Single-residue edits to a nanobody modelled against a Loigolactobacillus BFN domain-containing protein

An arginine on one of the target's helices was the most distinctive residue of the binding site, surrounded in the starting model by aliphatic, polar, acidic and basic side chains of the nanobody. The target was a BFN domain-containing protein from Loigolactobacillus, possibly represented by just one domain. All structures and binding effects described here were predicted by computation, and none was measured in a laboratory.

Target sequence: MKQIAGTIMLFDDNGEPNFLVTEKADRYHLLLTTQEAHKTPLASILGMLKWQLGVDVTMLRLSELSNVIIRGNDVSLFVFKWGTLTPQQLADNIEKLRQAGYTFERPKKLRGLLAEIDMSGVPHFD

Starting nanobody (VHH) sequence: QVQLVESGGGLVQVGGSLRLSCVVSGSTFSYALLGWYRQAPGKRREMVADISPSGSTRYAGSVKGRFTISRDNAKKTSYLQMNNVKPEDTGVYYCRLVYLRIYWGQGTQVTVSS

Computed backbone of the complex, before any changes:
């Protein structure tokens, strides 16, 4: 089964991207799932966002797709950004992600996570 | 344009109390996730607390029970009440706002002395 990782990107006021992560056992993690039978990798990660996290996935736009190696496994990495939203729609999605234990963090704080990723074709974050 | 201005920092004795304020200019305050982060010298900036538009709060374990975050939507202000402060609470405290973009204030220094 191919593993699938995902994140959502938000920019700060200096133009630096911040990425959606969760912290478990003092380590940061991306969204992680496996490809479901008879579904594309994209449909699988959107399904996780929709059904596990309650996100309205119609508001997401794919920014980047890369194939990476994480802990010896081939992983499809999806980077999303928000499309056009009302203020309430964005607030609701951020609240659902926060309630599920996710936060947006700058690349400098994510160095441990990034060191576990062979990032051919994915921008490095320092 | 959104701007965040912290105030209320300064010198406080161990066991004392201090209240930080973050005034937000611009629209969107009522829809935003508001947070306080801190950075001690030589350390990475760490989350202290945040509060959602609905009033739901989270705290770092090191401050839980001692610090209280709140928001006043009418005044567009986030507050961090710091009680029973410890030397390890010393650092620059930053207000954070998350909406369509992430915004940071310039920071306010808190120094805990014995």
């Amino acid at each position: 089964m191919k593993q699938i990782a995902g994140t959502i990107m938000l920019f700060d006021d200096n133009g630096e991207p911040n990425f959606l992560v969760t912290e478990k056992a003092d380590r940061y993690h991306l969204l992680l799932t496996t490809q479901e039978a008879h579904k594309t990798p994209l449909a699988s990660i959107l399904g996780m966002l929709k059904w596990q996290l309650g996100v309205d996935v119609t508001m997401l736009r794919l920014s980047e797709l890369s194939n990476v190696i994480i802990r010896g496994n081939d992983v499809s990495l999806f980077v999303f950004k928000w499309g056009t939203l009302t203020p309430q729609q964005l607030a609701d999605n951020i609240e659902k992600l926060r309630q599920a234990g996710y936060t947006f963090e700058r690349p400098k704080k994510l160095r441990g996570l990034l060191a576990e990723i062979d990032m051919s074709g994915v921008p490095h974050f320092d | 344009q959104v701007q965040l201005v912290e105030s209320g920092g300064g010198l406080v004795q161990v066991g004392g109390s201090l209240r930080l304020s973050c005034v937000v200019s611009g629209s969107t305050f009522s829809y935003a996730l508001l947070g306080w982060y801190r950075q001690a010298p030589g350390k990475r900036r760490e989350m202290v607390a945040d509060i959602s538009p609905s009033g739901s709060t989270r705290y770092a374990g090191s401050v839980k029970g001692r610090f209280t975050i709140s928001r006043d939507n009418a005044k567009k202000t986030s507050y961090l009440q710091m009680n029973n402060v410890k030397p390890e609470d010393t650092g620059v405290y930053y207000c954070r706002l998350v909406y369509l973009r992430i915004y940071w204030g310039q920071g306010t220094q808190v120094t805990v002395s014995s």

Residues were numbered sequentially along each chain, without an antibody numbering scheme. At the start, that arginine, target Arg98, formed a salt bridge with binder Asp50, hydrogen-bonded with binder Ser56 and lay against binder Leu33 and Arg58. In the binder's CDR3, Arg96 hydrogen-bonded to the backbone of target Phe104, while Ile102 paired its backbone with those of target Phe11 and Asp13. Each variant was made from the best design so far, termed the baseline, and compared with it.

Y31K, in CDR1, increased predicted affinity and was carried forward. Binder Tyr31 had rested against target Pro87 and Gln88, whereas the lysine only grazed target Gln88 and Ala91. Elsewhere, binder Arg58 gained a hydrogen bond to the backbone of target Tyr102, binder Arg96 gained one to target Thr103, and binder Leu100 shifted from target Leu90 to Pro87. Although some other packing was lost, the benefit may have come from this wider resettling.

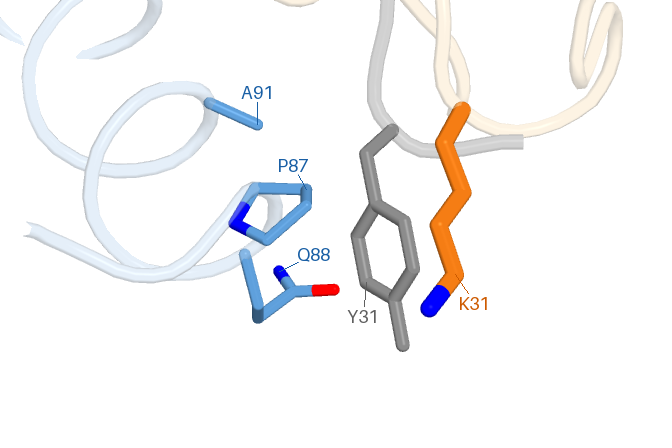
The Y31K edit, with the old side chain in gray, the new one in orange, and target Pro87, Gln88 and Ala91 in blue. These views use one predicted model apiece and draw its polar contacts as dashes; some don't hold up in repeat predictions, and the text doesn't count them.

I102Y, in CDR3, decreased predicted affinity sharply. Besides pairing its backbone with the target, binder Ile102 had fitted against target Leu10, Asp12 and Asn18. The variant could not be placed reliably, so its contacts were unknown, but a bulky aromatic ring plausibly did not fit the space that held the isoleucine.

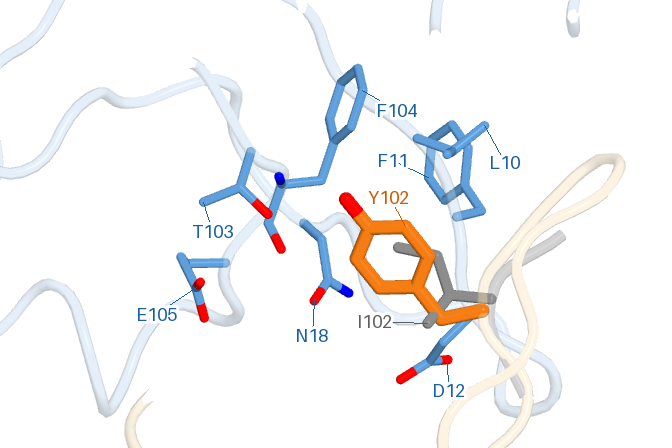
I102Y superimposed on the baseline pose, with target Leu10, Phe11, Asp12, Asn18 and Phe104.

I102V, at the same position, caused a large decrease in predicted affinity, and again no dependable binding pose emerged. Valine keeps the branching of isoleucine but is one carbon smaller. Taken with the tyrosine result, this suggested that the surface around target Leu10 and Asn18 required a close match in size and shape.

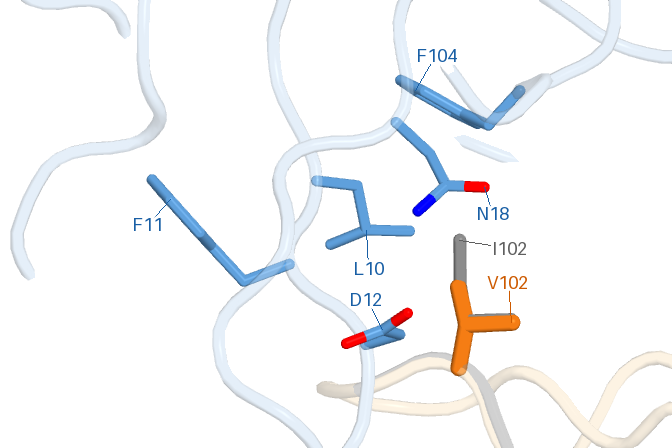
I102V laid onto the baseline pose, with target Leu10, Phe11, Asp12, Asn18 and Phe104.

With S52G, in CDR2, predicted affinity increased, and the edit joined Y31K in the baseline. Serine and glycine alike made only marginal contact with target Glu95 and Arg98. Binder Lys31 now packed against target Gln88 and binder Val98 against target Ile94, while binder Arg44 left target Glu23 and Tyr28 and binder Arg96 lost its bond to target Thr103. Glycine's small size and backbone freedom may have let the binder settle better against the helix.

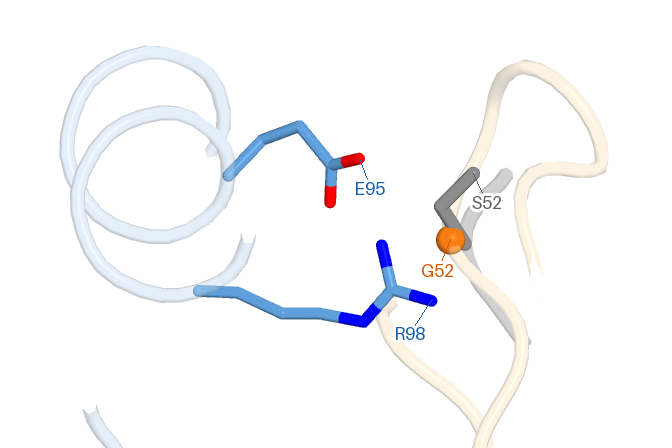
S52G beside target Glu95 and Arg98.

Predicted affinity decreased with S56K, also in CDR2. The lysine kept the hydrogen bond from the binder backbone to target Arg98 and added packing against target Gln99. However, binder Val98 parted from target Ile94, and binder Arg101 from target Phe11. Another positive charge near target Arg98 may have cost more than the added packing returned.

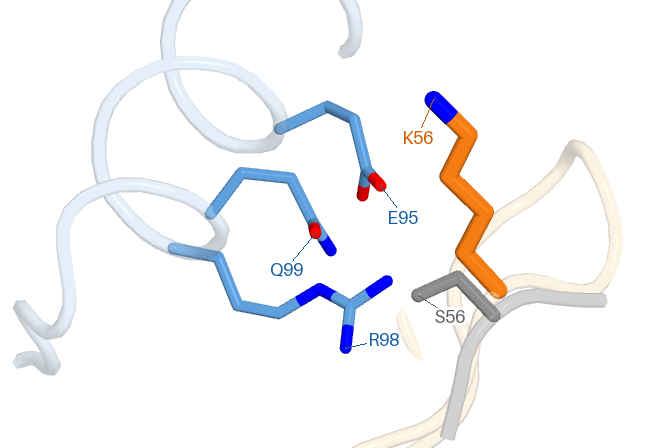
S56K with target Glu95, Arg98 and Gln99.

The CDR2 edit P53N decreased predicted affinity. Binder Pro53 had lain against target Glu95, whereas asparagine only brushed that residue and target Gln88, Ala91 and Asp92. New hydrogen bonds from binder Ser54 and Ser56 to target Glu95 did not make up the difference. Exposed hydrogen bonds compete with water, and these were probably worth less than the packing and rigidity of the proline ring.

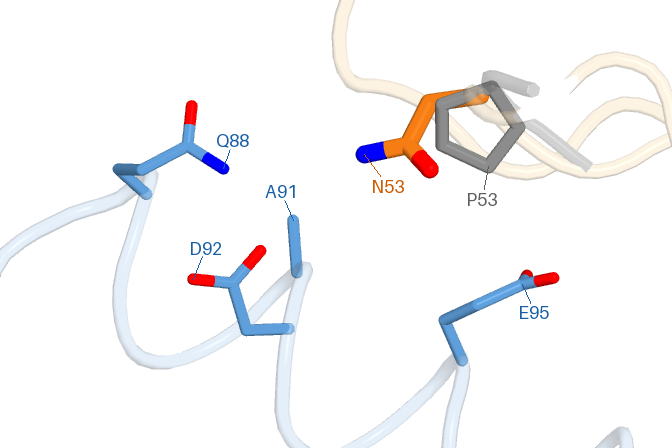
P53N facing target Gln88, Ala91, Asp92 and Glu95.

Y99S, in CDR3, left predicted affinity essentially unchanged and was not adopted. The binder's tyrosine had packed against target Pro87, while serine made only glancing contact there and with target Leu10 and Leu90. Binder Val98 also lost target Ile94. These losses may have been offset by new hydrogen bonds from the backbone of binder Asp50 to target Arg98 and from binder Ser56 to target Glu95, and by binder Leu100 reaching target Leu85.

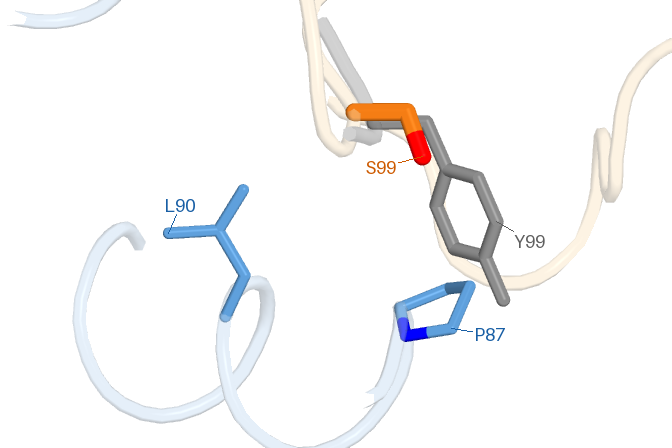
Y99S next to target Pro87 and Leu90.

S54T, in CDR2, brought a decrease in predicted affinity. Binder Ser54 had scarcely reached target Glu95, and threonine was similarly peripheral to target Glu95 and Gln99. Binder Arg101 lost its packing against target Phe11, but binder Arg44 moved away from the like charge of target Arg111. These small changes did not clearly explain the result.

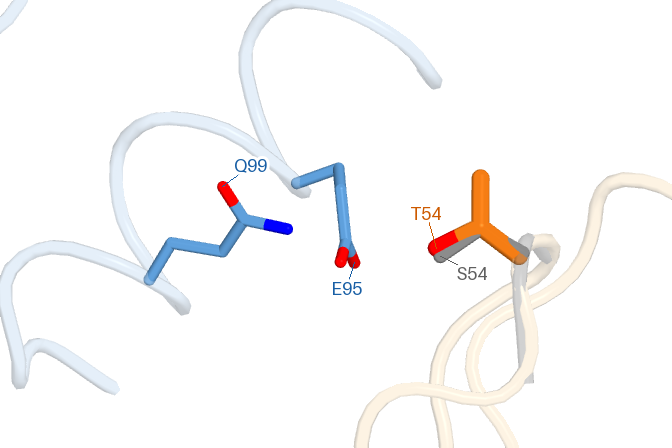
S54T near target Glu95 and Gln99.

The charge reversal R58E, in CDR2, decreased predicted affinity greatly. Binder Arg58 had lain against target Arg98 despite their shared charge, and had hydrogen-bonded to the backbone of target Arg98 and Tyr102. Glutamate might seem the better neighbour for an arginine, yet the variant had no trustworthy pose. A carboxylate cannot donate hydrogen bonds to backbone carbonyls, and those bonds probably mattered more than the repulsion.

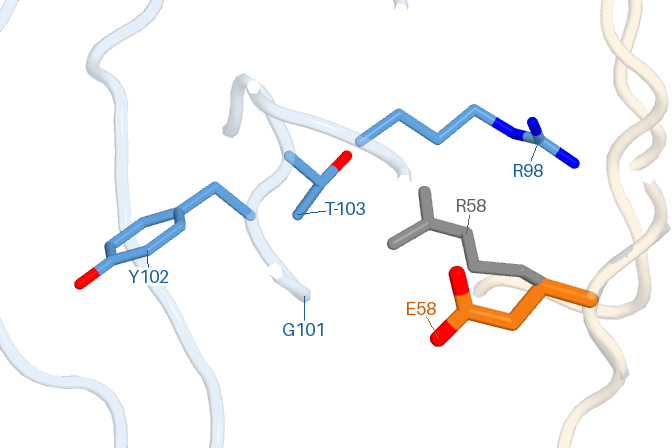
R58E overlaid on the baseline pose, with target Arg98, Gly101, Tyr102 and Thr103.

A large decrease in predicted affinity followed R96I, in CDR3. Binder Arg96 had hydrogen-bonded to the backbone of Phe104, in a strand of the target, and the variant could not be positioned with confidence. Isoleucine is shorter and has no side-chain donor, so the edit probably removed a polar anchor.

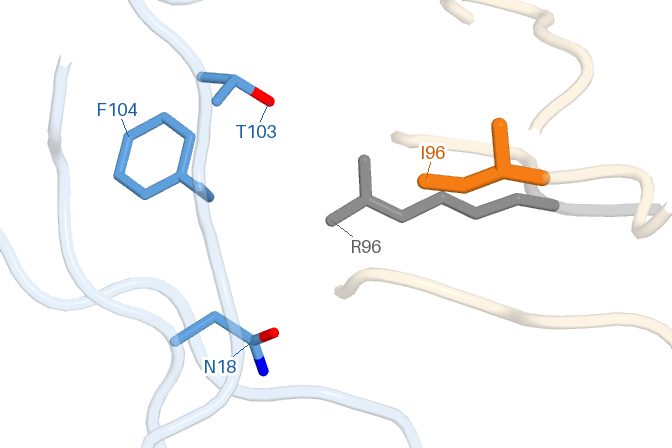
R96I with target Asn18, Thr103 and Phe104.

T57E, in CDR2, decreased predicted affinity. Both threonine and glutamate stayed at the fringe of target Arg98, and the added acid formed no salt bridge with it. The only contact lost was the packing of binder Arg101 against target Asp12, in another part of the interface, which left the cause uncertain.

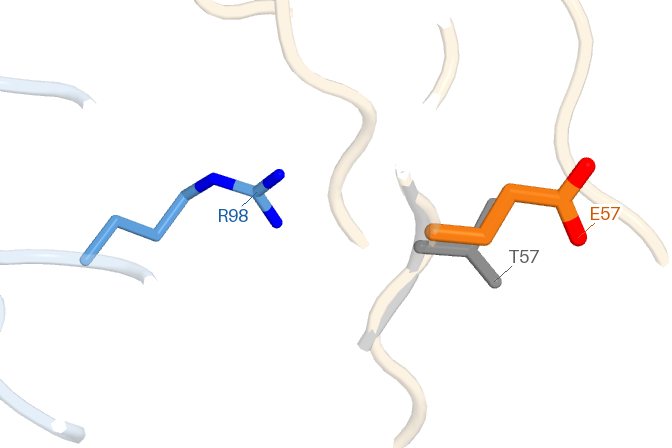
T57E alongside target Arg98.

I102V, tried again on the baseline that now included S52G, decreased predicted affinity steeply. This time a pose was obtained. The binder's valine kept the backbone pairing with target Phe11 and Asp13 and the packing against target Leu10 and Asp12, but no longer packed against target Asn18. Binder Arg101 also lost target Phe11, and new hydrogen bonds to target Glu95 and Lys109 did not compensate. Isoleucine's extra carbon therefore appeared important for filling this site.

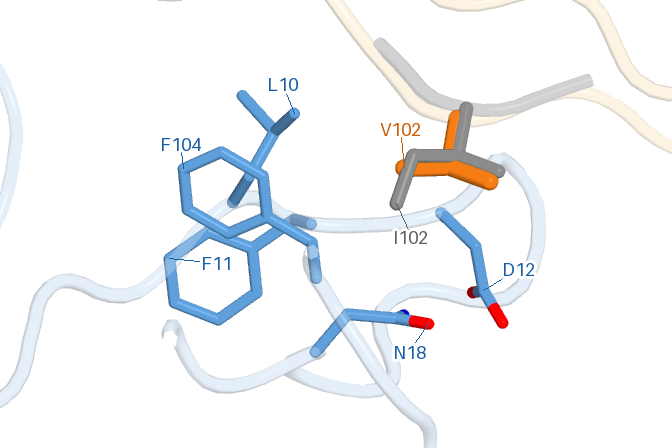
I102V among target Leu10, Phe11, Asp12, Asn18 and Phe104.

With D50F, in CDR2, predicted affinity decreased by a wide margin. Binder Asp50 had both packed against target Arg98 and formed a salt bridge with it. No reliable complex was modelled for the variant. Phenylalanine presumably deprived the target's arginine of its countercharge and crowded the space around it, although the two effects could not be separated.

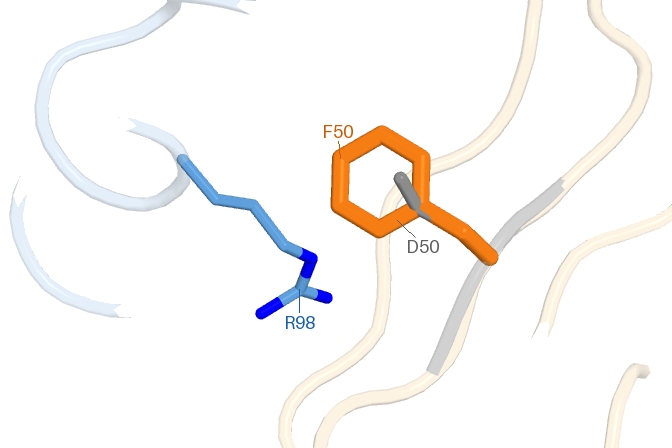
D50F placed on the baseline pose, with target Arg98.

I51P, at the next CDR2 position, strongly decreased predicted affinity. Binder Ile51 had hardly touched target Arg98, so lost contact could not readily explain why the variant lacked a credible pose. Proline restricts the backbone and removes its amide hydrogen, and it may have distorted the segment that presents binder Asp50.

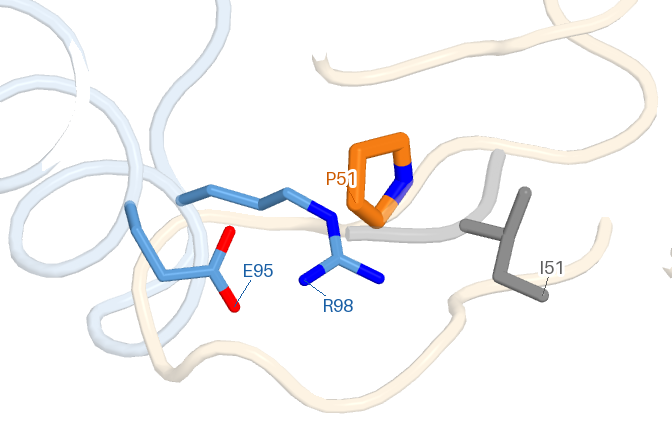
I51P superimposed on the baseline pose, with target Glu95 and Arg98.

L33I, in CDR1, increased predicted affinity and was carried forward with Y31K + S52G. In the baseline, binder Leu33 had packed only against target Arg98, whereas isoleucine engaged target Ile94 as well. Binder Leu100 also regained target Leu90 and binder Arg44 bonded to the backbone of target Lys109, although binder Arg101 lost target Phe11. Moving the side-chain branch nearer the backbone apparently gave a better fit to the nonpolar patch on the helix.

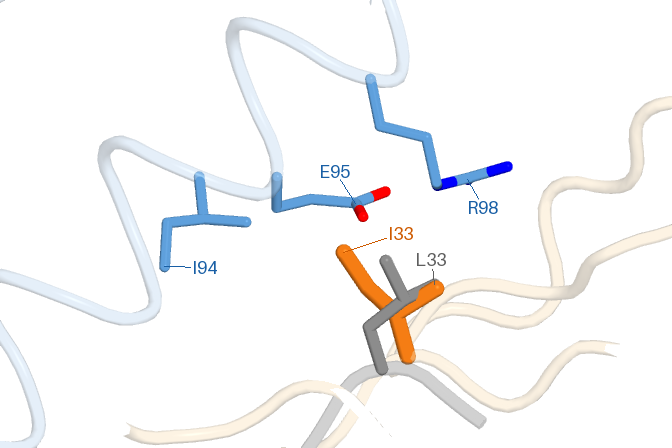
L33I opposite target Ile94, Glu95 and Arg98.

Predicted affinity decreased with R58Q, in CDR2. Glutamine removed the like-charge pairing and kept the hydrogen bond to the backbone of target Arg98. It lost the packing against that residue and the bond to target Tyr102, and the side chain of binder Ser56 lost its bond to target Arg98. The penalty was milder than for glutamate, consistent with a position that favored a long hydrogen-bond donor, a role glutamine could partly fill.

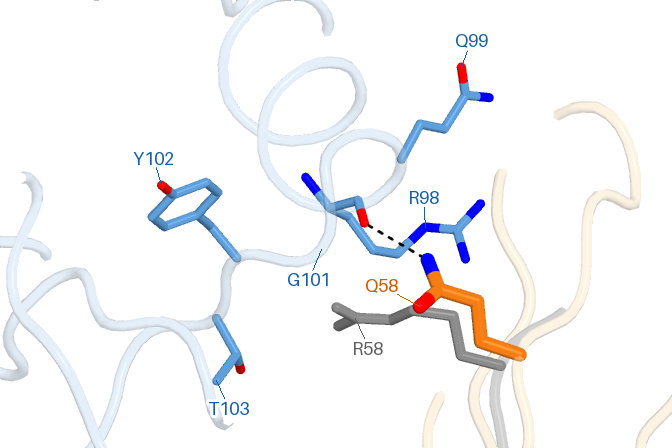
R58Q with target Arg98, Gln99, Gly101, Tyr102 and Thr103.

R96G, in CDR3, produced a large decrease in predicted affinity. The hydrogen bond to the backbone of target Phe104 disappeared, and glycine made no persistent contact in its place. Binder Ile102 gained packing against target Phe104, but binder Lys31 lost its hold on target Gln88 and binder Tyr37 its bond to target Glu105. Since isoleucine had also fared poorly here, the position seemed to depend on arginine's reach and polar tip.

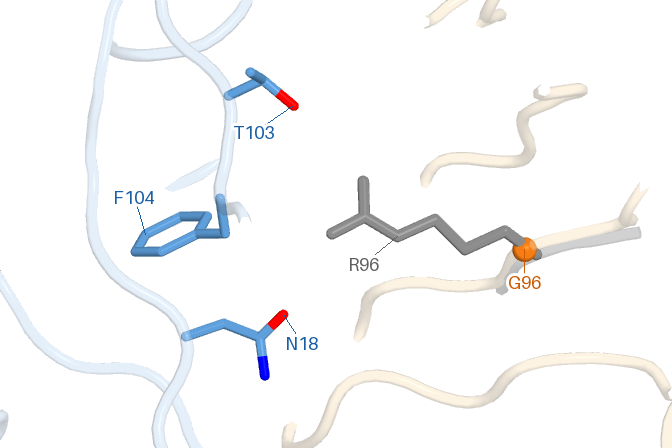
R96G beside target Asn18, Thr103 and Phe104.

The best design overall was Y31K + S52G + L33I. Its predicted affinity was greatly increased over that of the starting nanobody, and its interface was modelled with confidence.

Final nanobody sequence: QVQLVESGGGLVQVGGSLRLSCVVSGSTFSKAILGWYRQAPGKRREMVADIGPSGSTRYAGSVKGRFTISRDNAKKTSYLQMNNVKPEDTGVYYCRLVYLRIYWGQGTQVTVSS

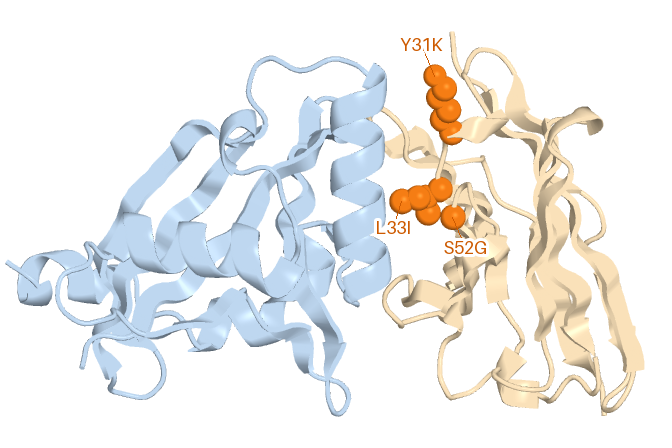
The whole final complex, with the target in pale blue, the binder in pale orange and the side chains that differ from the start as orange spheres.

The predictions favored a binder that enclosed target Arg98 while also holding the target's exposed backbone. Around that arginine, they favored an acid at binder position 50 for the salt bridge, a small polar serine at 56, and an arginine at 58 long enough to bond to the backbone of target Arg98 and Tyr102. At the target's strands, they favored binder Arg96 as a donor to target Phe104, and binder Ile102 as a closely sized nonpolar partner for target Leu10, Asp12 and Asn18. Along the helix, the modelled fit was best with lysine at binder position 31, isoleucine at 33, glycine at 52 and proline at 53, while position 99 accepted either tyrosine or serine.

The predictions most disfavored resizing binder Ile102, replacing binder Asp50 or Arg96 with residues unable to make their polar contacts, reversing the charge of binder Arg58, and placing proline at binder position 51. Lysine at binder position 56, glutamate at 57 and threonine at 54 carried smaller predicted penalties. Opposite charge alone was a poor guide, since both edits that added an acid near target Arg98 decreased predicted affinity.